# Substitutions in a minibinder against archaeal riboflavin kinase

The target is riboflavin kinase from Archaea.

Target sequence: MSPIIKVTGNVVTGVNKGSYYVRVYSDEIKKILGSEPYYGTLNVMVSEDDYNKVKSYAKGVIKGFERYGKKFYDVFYLRCRVKNVDGIIVFPTMGGHKNVLEIILPQKIDVKVGEEVSIEVYANDFA

Starting binder sequence: MKEKFEKVKKLFEEIAEEVKKKYPDAKVEVIDYSGKYGGLWVEFYIKLDGKNLLITFYKDQDYAKDDEEFKFILIVSLN

Here is the predicted structure of the unmutated complex.
């Protein structure tokens, strides 16, 4: 069977500092995406079961570091596709929001708050 | 938005000069990362007596908002 999982959810607006963290981790994110990220996150609220399932496959690691005396922790990730745009779903060690998938893409896509979106999740990318 | 950002950046630069004069041993930086991060982003950093103060002032961005709806965010870290 294909390692691709499909989940659906609804777009929510910034419940965290997504654009800040995309910028802070940008050097590693660029390497992972192969291009410049859009400096923000696409936030999609999903069921608790879908959130936990997707999180369980997030084996990619963006290593933490210290910058100007501030500690930035490891961020786990896996690859995904939304509206035919390849990106990543991130799971920070610190922070995050219950049942919200935070997605980073190499471009802004046209979405609205409350819009239902489908996410193709590459669950076996690191197996 | 740009005009307000430049005013804050200038204020950071003025404070940095005052801190450098009063505390010669302090490390003080004002760094505009806007070109690097694809938006408006400036950091004000002071290290003095083993303490680090980092102030980040940036324009927030969100997929579900238009550019006119973006806000400035100020993050202060002291360690």
């Amino acid at each position: 069977m294909s390692p691709i999982i499909k989940v659906t959810g609804n777009v929510v607006t910034g419940v965290n500092k997504g654009s800040y963290y995309v910028r802070v981790y940008s050097d590693e994110i660029k390497k992972i995406l192969g291009s410049e990220p859009y400096y923000g996150t696409l936030n999609v609220m999903v069921s608790e079961d879908d959130y936990n399932k997707v999180k369980s496959y997030a084996k990619g690691v963006i290593k933490g570091f210290e910058r100007y005396g501030k500690k930035f922790y490891d961020v786990f990730y896996l690859r995904c596709r939304v509206k035919n745009v390849d990106g990543i779903i991130v799971f920070p060690t610190m922070g995050g929001h219950k049942n919200v998938l935070e997605i980073i893409l190499p471009q802004k896509i046209d979405v609205k708050v409350g819009e239902e979106v489908s996410i193709e999740v590459y669950a076996n990318d690191f197996a | 938005m740009k005009e307000k950002f430049e005013k804050v950046k200038k204020l950071f630069e003025e404070i940095a000069e005052e801190v450098k004069k009063k505390y010669p041993d302090a490390k003080v930086e004002v760094i505009d990362y806007s070109g690097k991060y694809g938006g408006l982003w400036v950091e004000f950093y002071i290290k003095l007596d083993g303490k680090n103060l980092l102030i980040t002032f940036y324009k927030d961005q969100d997929y579900a908002k238009d550019d006119e709806e973006f806000k400035f965010i100020l993050i202060v870290s002291l360690n």

All structures and binding effects described here are predicted by computation rather than measured.

## Trial 1: Tyr63 to Gln, Ile75 to Met

This variant is predicted to bind the target better, and it becomes the running best. Like the tyrosine, Gln63 reaches from a binder loop to target Tyr38, Thr41, Leu42 and Lys108. It trades a hydrogen bond to the target backbone at Leu105 for bonds at Gln107 and Ile109, and its main chain pairs with that of Thr41. Met75 keeps the isoleucine's contacts with target Lys17 and Tyr20. An amide plausibly suits this exposed backbone, though neither substitution is tested alone.

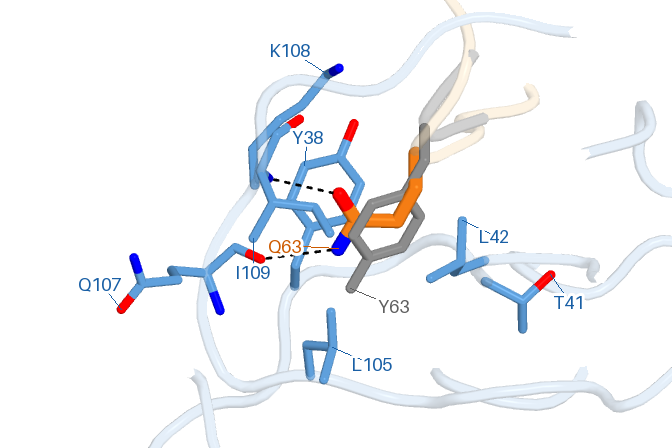
Tyr63 (gray) to Gln (orange), with target residues including Tyr38, Thr41, Gln107 and Ile109 in blue. These views use one predicted model apiece and draw its polar contacts as dashes; the description keeps to bonds found in a majority of the models.

## Trial 2: Asn52 to Glu, Ala64 to Gly

Due to these substitutions, the modelled interaction is undermined, and the running best stands. Asn52 rests against target Tyr68 and Gly69, which glutamate only grazes. Gly64 gains a main-chain hydrogen bond with target Val113, but the binder's backbone bonds to target Arg23 disappear. The losses apparently outweigh the gain.

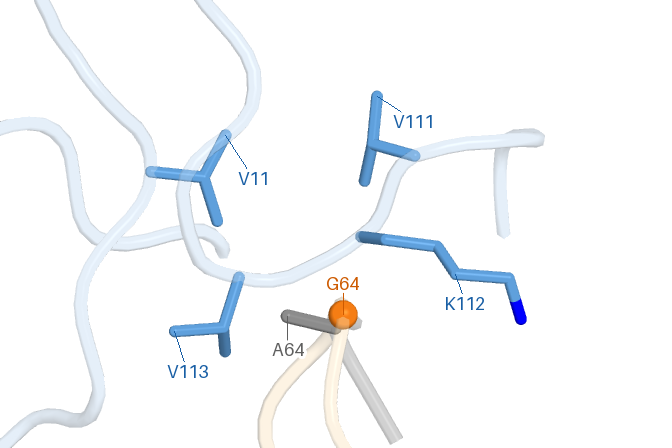
Ala64 to Gly, beside target Val11, Val111, Lys112 and Val113.

## Trial 3: Gln61 to Asp, Lys65 to Asp

If you make both loop substitutions, predicted binding goes down sharply, so neither is kept. Gln61 hydrogen-bonds to target Ser19, Arg23 and the backbone of Tyr39. Aspartate loses these bonds, perhaps because it is shorter and has no side-chain donor. Asp65 retains a backbone bond to target Lys108 but gives up the lysine's contact with target Thr13.

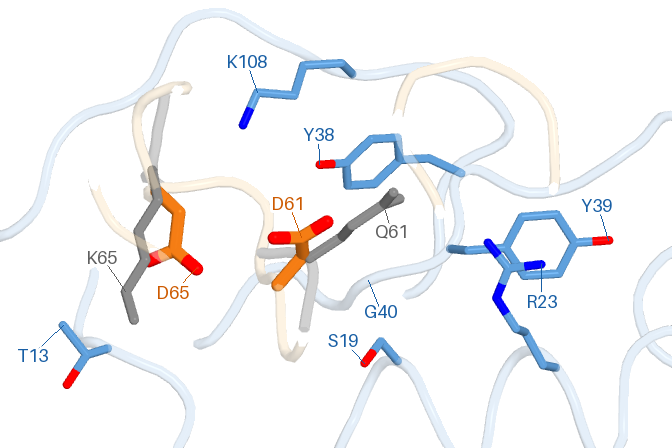
Gln61 to Asp and Lys65 to Asp, near target Thr13, Ser19, Arg23, Tyr39 and Lys108.

## Trial 4: Trp41 to Phe, Ala64 to Gly

It would seem that this pair leaves predicted affinity higher, and both join the running best. On the binder's second strand, the smaller ring still meets target Tyr20 and Arg23, though no longer Val24. Gly64 again bonds to the backbone of target Val113, possibly helped by glycine's conformational freedom. Since it also appears in the less favorable variant of trial 2, that bond alone does not ensure a gain.

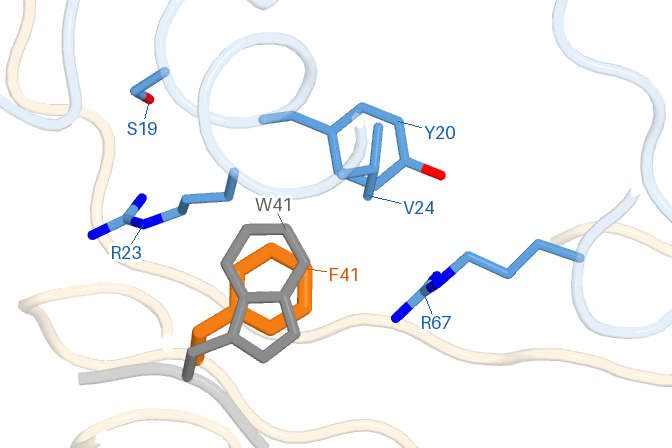
Trp41 to Phe, facing target Tyr20, Arg23 and Val24.

## Trial 5: Leu40 to Pro, Glu68 to Asp

The computed effect of these loop substitutions on binding is positive, and both are carried forward. Pro40 only brushes target Arg23, as leucine does, and neither acid at binder position 68 holds a lasting contact. Proline may stiffen its loop, but the direct contacts do not explain the gain.

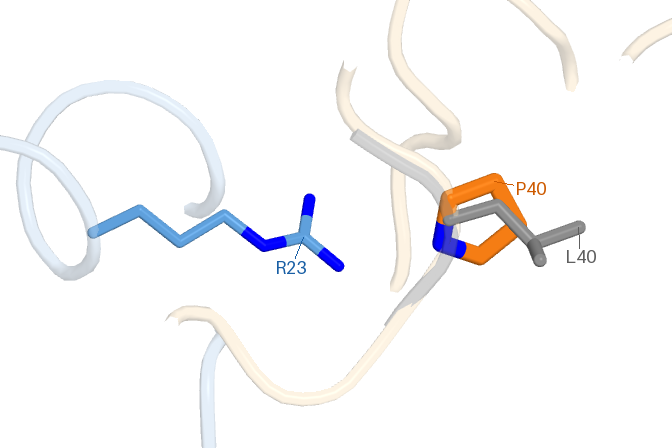
Leu40 to Pro, near target Arg23.

## Trial 6: Lys36 to Tyr, Glu43 to Leu

This variant is expected to bind far worse and is set aside. In the running best, binder Lys36 forms a salt bridge with target Asp27, and binder Glu43 with target Arg67. Uncharged replacements can form neither bridge, a likely cause of the decline, although the variant cannot be placed reliably on the target.

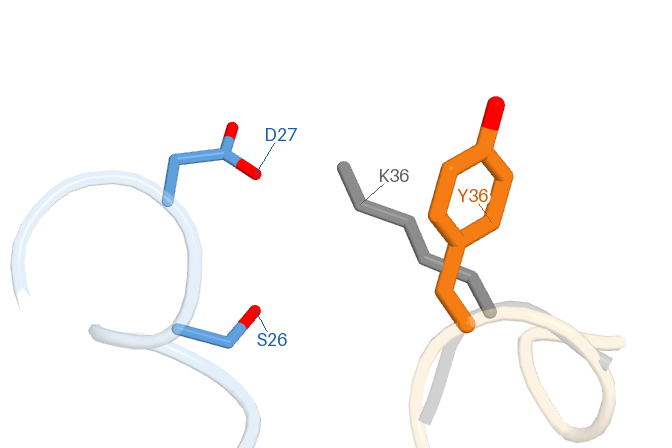
Lys36 to Tyr, overlaid on the earlier design's pose beside target Ser26 and Asp27.

## Trial 7: Tyr37 to Asp, Ser77 to Val

With these substitutions, the predicted interaction is weakened, and neither is retained. Binder Tyr37 lies against target Arg23 and bonds to it through the backbone. Aspartate instead pairs with target Lys30 but sits near target Glu36, which may repel it, and the bridge to target Asp27 is lost. On the fourth strand, Val77 touches target Lys70 without the serine's hydrogen bond.

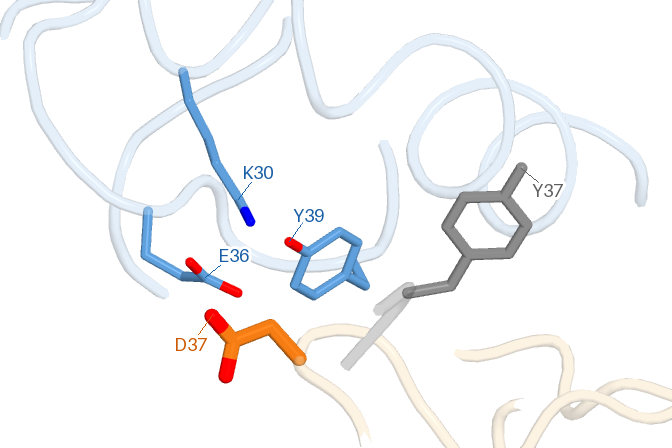
Tyr37 to Asp near target Lys30, Glu36 and Tyr39, with the old binder overlaid on the new pose.

## Trial 8: Tyr37 to Arg, Gly38 to Leu

If you make these neighboring substitutions, modelled binding goes down, leaving the running best unchanged. Arg37 settles against target Glu36, while Leu38 takes over the packing and backbone bond with target Arg23. The bridge to target Asp27 again disappears, suggesting that the original loop holds binder Lys36 in a better position.

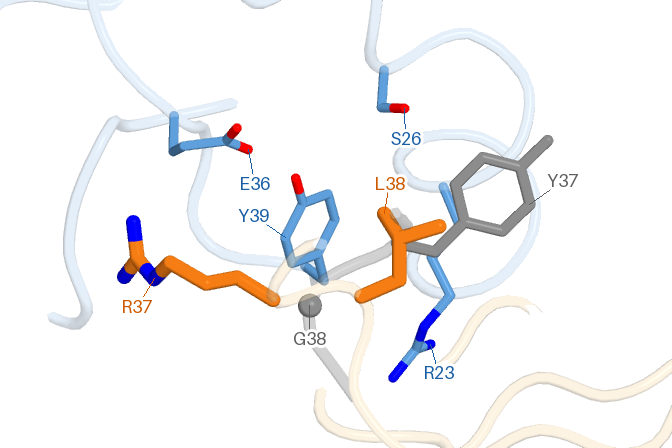
Tyr37 to Arg and Gly38 to Leu near target Arg23, Glu36 and Tyr39, with the old binder overlaid on the new pose.

## Trial 9: Glu43 to Pro, Tyr58 to Arg, Asp62 to Glu

These substitutions appear to leave predicted affinity far lower, and all are dropped. No dependable binding geometry emerges, so only the old contacts offer clues. Binder Glu43 pairs with target Arg67, Tyr58 lies against target Tyr20, and Asp62 hydrogen-bonds to target Ser19 and Thr41. Proline removes a charge and may distort the second strand, but its share of the loss is unknown.

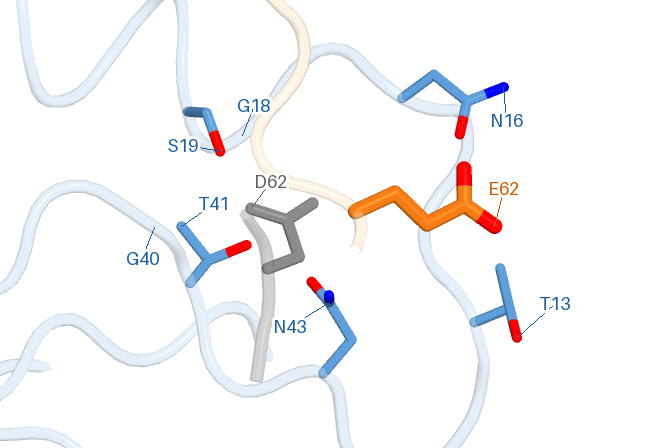
Asp62 to Glu, overlaid on the earlier design's pose near target Gly18, Ser19 and Thr41.

## Trial 10: Tyr33 to Leu, Phe41 to Asn, Gln63 to Gly

The predicted effect of this combination is strongly negative, and the running best stands. Leu33 loses the hydrogen bond to target Tyr68. Asn41 bonds to target Arg23 but no longer covers Tyr20. Gly63 keeps only the main-chain pairing with target Thr41. Removing side-chain contacts from several patches at once probably accounts for the drop.

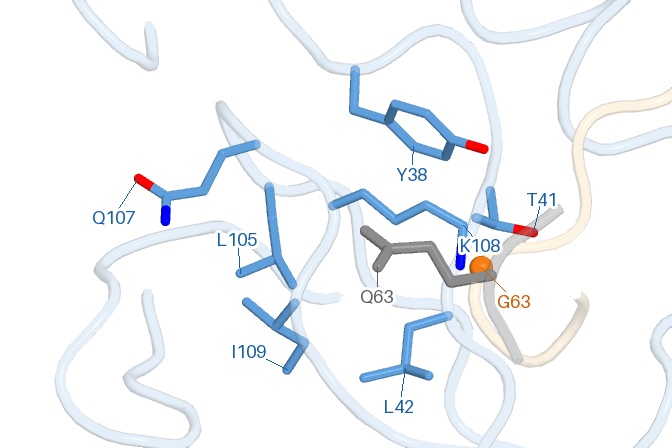
Gln63 to Gly, among target Tyr38, Thr41, Leu42 and Lys108.

## Trial 11: Gln61 to Asp, Gly64 to Tyr

This variant is computed to bind much worse and is discarded. Asp61 forms a salt bridge with target Arg23 but loses the bonds to target Ser19, Tyr38 and Tyr39. Tyr64 leans on target Leu42 and Val111 at the cost of the backbone bond to Val113. Added charge and bulk seem poor replacements for this loop's hydrogen bonds.

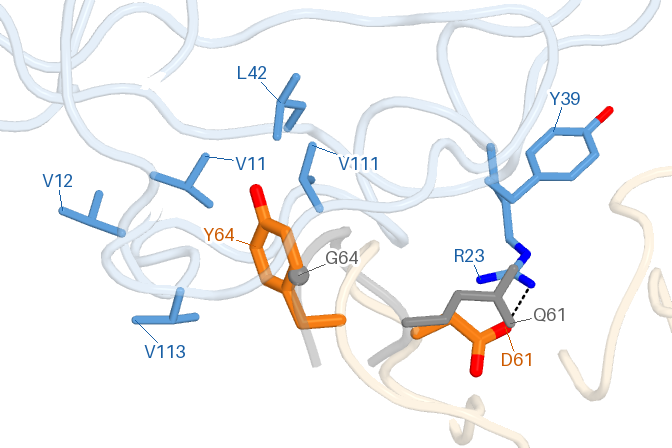
Gln61 to Asp and Gly64 to Tyr, near target Arg23, Tyr39, Leu42, Val111 and Val113.

## Trial 12: Phe41 to Met, Asp60 to Glu

Under these substitutions, the modelled strength of the interaction is essentially undisturbed, and neither is adopted. Flexible, nonpolar Met41 reaches target Tyr20 and Arg23 as the ring does. Glu60, longer than the barely engaged aspartate, bonds to the backbone of target Gly18 and Ser19. Losses elsewhere, including the bridge to target Asp27, may offset this.

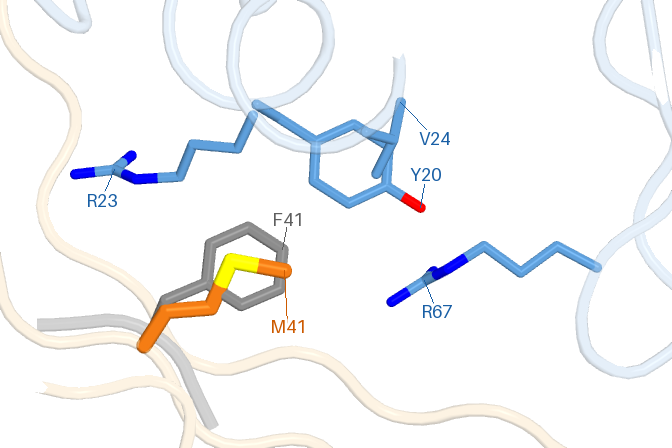
Phe41 to Met, facing target Tyr20, Arg23, Val24 and Arg67.

## Trial 13: Phe41 to Ile, Phe70 to Lys

If you introduce this pair, predicted binding falls, so the running best keeps both phenylalanines. Branched Ile41 touches target Arg23 but misses Tyr20. Lys70 replaces a scarcely engaged loop residue with a positive charge near target Lys108. Lost packing, repulsion or both could be responsible.

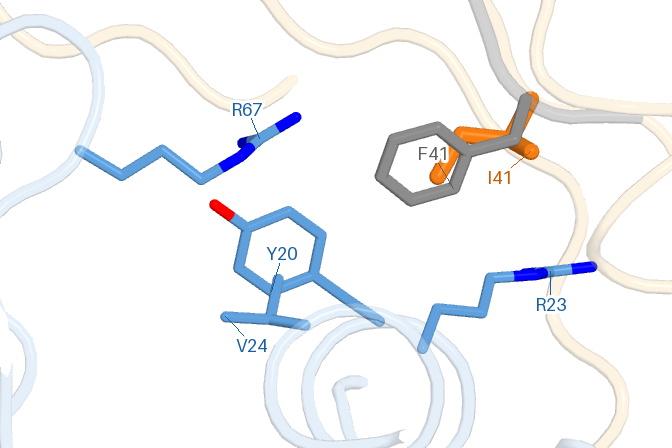
Phe41 to Ile, beside target Tyr20 and Arg23.

## Trial 14: Phe41 to Tyr, Asp67 to Asn

It would seem that these substitutions leave computed affinity lower, and neither is kept. Tyr41 preserves the contacts with target Tyr20 and Arg23, whereas neutral Asn67 loses the loop's salt bridge to target Lys108. The missing charge is the more visible explanation, though the new hydroxyl may also carry a cost.

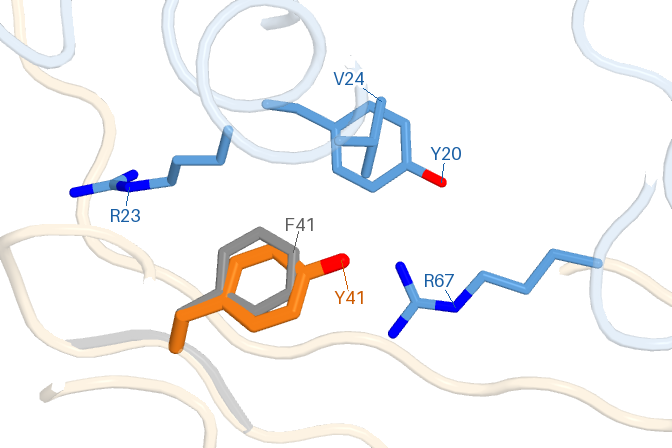
Phe41 to Tyr, near target Tyr20, Arg23 and Arg67.

## Trial 15: Tyr33 to Leu, Gln63 to Tyr

The predicted effect of this pair is about neutral, and the running best is unchanged. Leu33 again loses the bond to target Tyr68. Tyr63 keeps the glutamine's packing and extends it to target Ile109 and Val111, retaining bonds to Thr41 and Ile109 but not Gln107. Either an amide or a phenol appears able to serve here, which cautions against crediting the gain in trial 1 to glutamine alone.

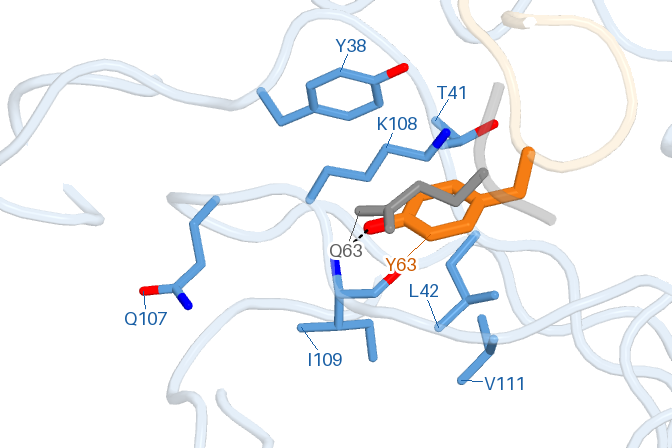
Gln63 to Tyr, among target Tyr38, Thr41, Ile109 and Val111.

## Trial 16: Tyr37 to Phe, Phe41 to Leu, Asp67 to Ser

This variant is predicted to bind worse and is not carried forward. Phe37 stays against target Arg23 but loses its backbone bond, and Leu41 still meets target Tyr20 and Arg23. Ser67 gives up the bridge to target Lys108, and the bridge to target Asp27 also goes. As in trial 14, the acid at binder position 67 may matter, but it never changes alone.

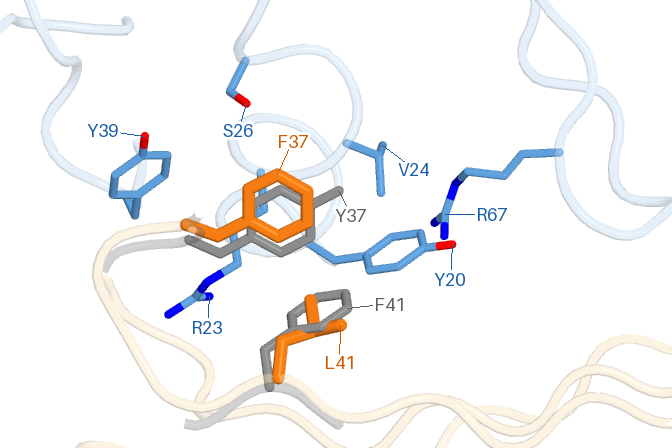
Tyr37 to Phe and Phe41 to Leu, near target Tyr20, Arg23 and Tyr39.

## Trial 17: Lys59 to Trp, Asp66 to Gln, Met75 to Tyr

Due to these substitutions, the modelled interaction is reinforced, and all enter the running best. On the fourth strand, Tyr75 keeps the methionine's contact with target Tyr20, reaches Lys17 and hydrogen-bonds to Lys70. A ring with a polar tip plausibly suits this mixed surface. Trp59 adds a backbone bond to target Ser19 while keeping that to Arg23. Gln66 loses a salt bridge with target Lys112, a loss the combination tolerates.

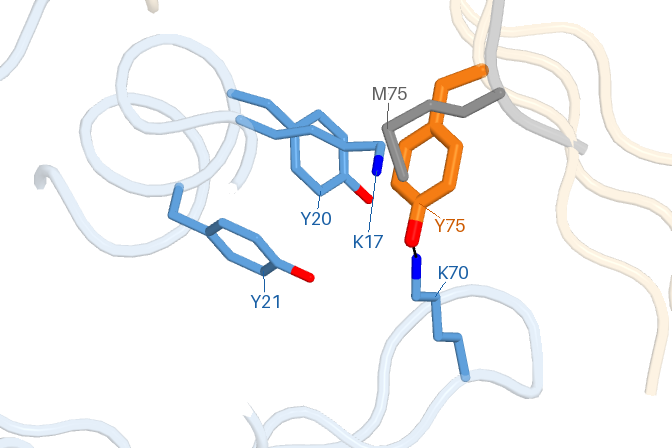
Met75 to Tyr, among target Lys17, Tyr20, Tyr21 and Lys70.

## The resulting design

The trial 17 variant is the overall best and is predicted to bind far better than the start. It carries Leu40 to Pro, Trp41 to Phe, Lys59 to Trp, Tyr63 to Gln, Ala64 to Gly, Asp66 to Gln, Glu68 to Asp and Ile75 to Tyr.

Final binder sequence: MKEKFEKVKKLFEEIAEEVKKKYPDAKVEVIDYSGKYGGPFVEFYIKLDGKNLLITFYWDQDQGKQDDEFKFILYVSLN

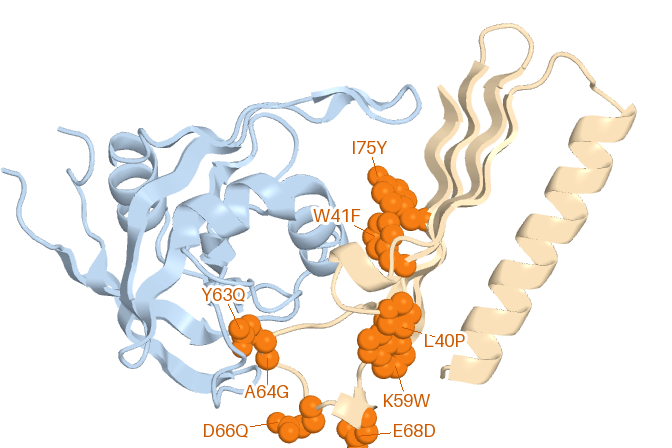
The final complex, with the target pale blue, the binder pale orange and side chains that differ from the start as orange spheres.

## What this target wants from a binder

The predictions favor aromatic cover for the target helix bearing Tyr20 and Arg23, supplied by binder Tyr37, Phe41, Tyr58 and Tyr75, with methionine a possible alternative at 41. Nearby, binder Ile31, Tyr33, Tyr45 and Leu54 surround target Tyr68.

In the binder loop at positions 61 to 64, they favor hydrogen bonding to the target backbone: glutamine at 61, aspartate at 62, glutamine or tyrosine at 63, and glycine at 64. They also favor keeping complementary charges, with binder Lys36 opposite target Asp27 and binder Glu43 opposite target Arg67. Binder Asp67 may help too, although its bridge to target Lys108 is not among the final contacts.

The predictions disfavor aspartate at binder position 61, a charge at 37, lysine at 70, side chains at 41 that miss target Tyr20, and removal of the side chain at 63. Because every trial combines substitutions, each preference is an inference from changes made together.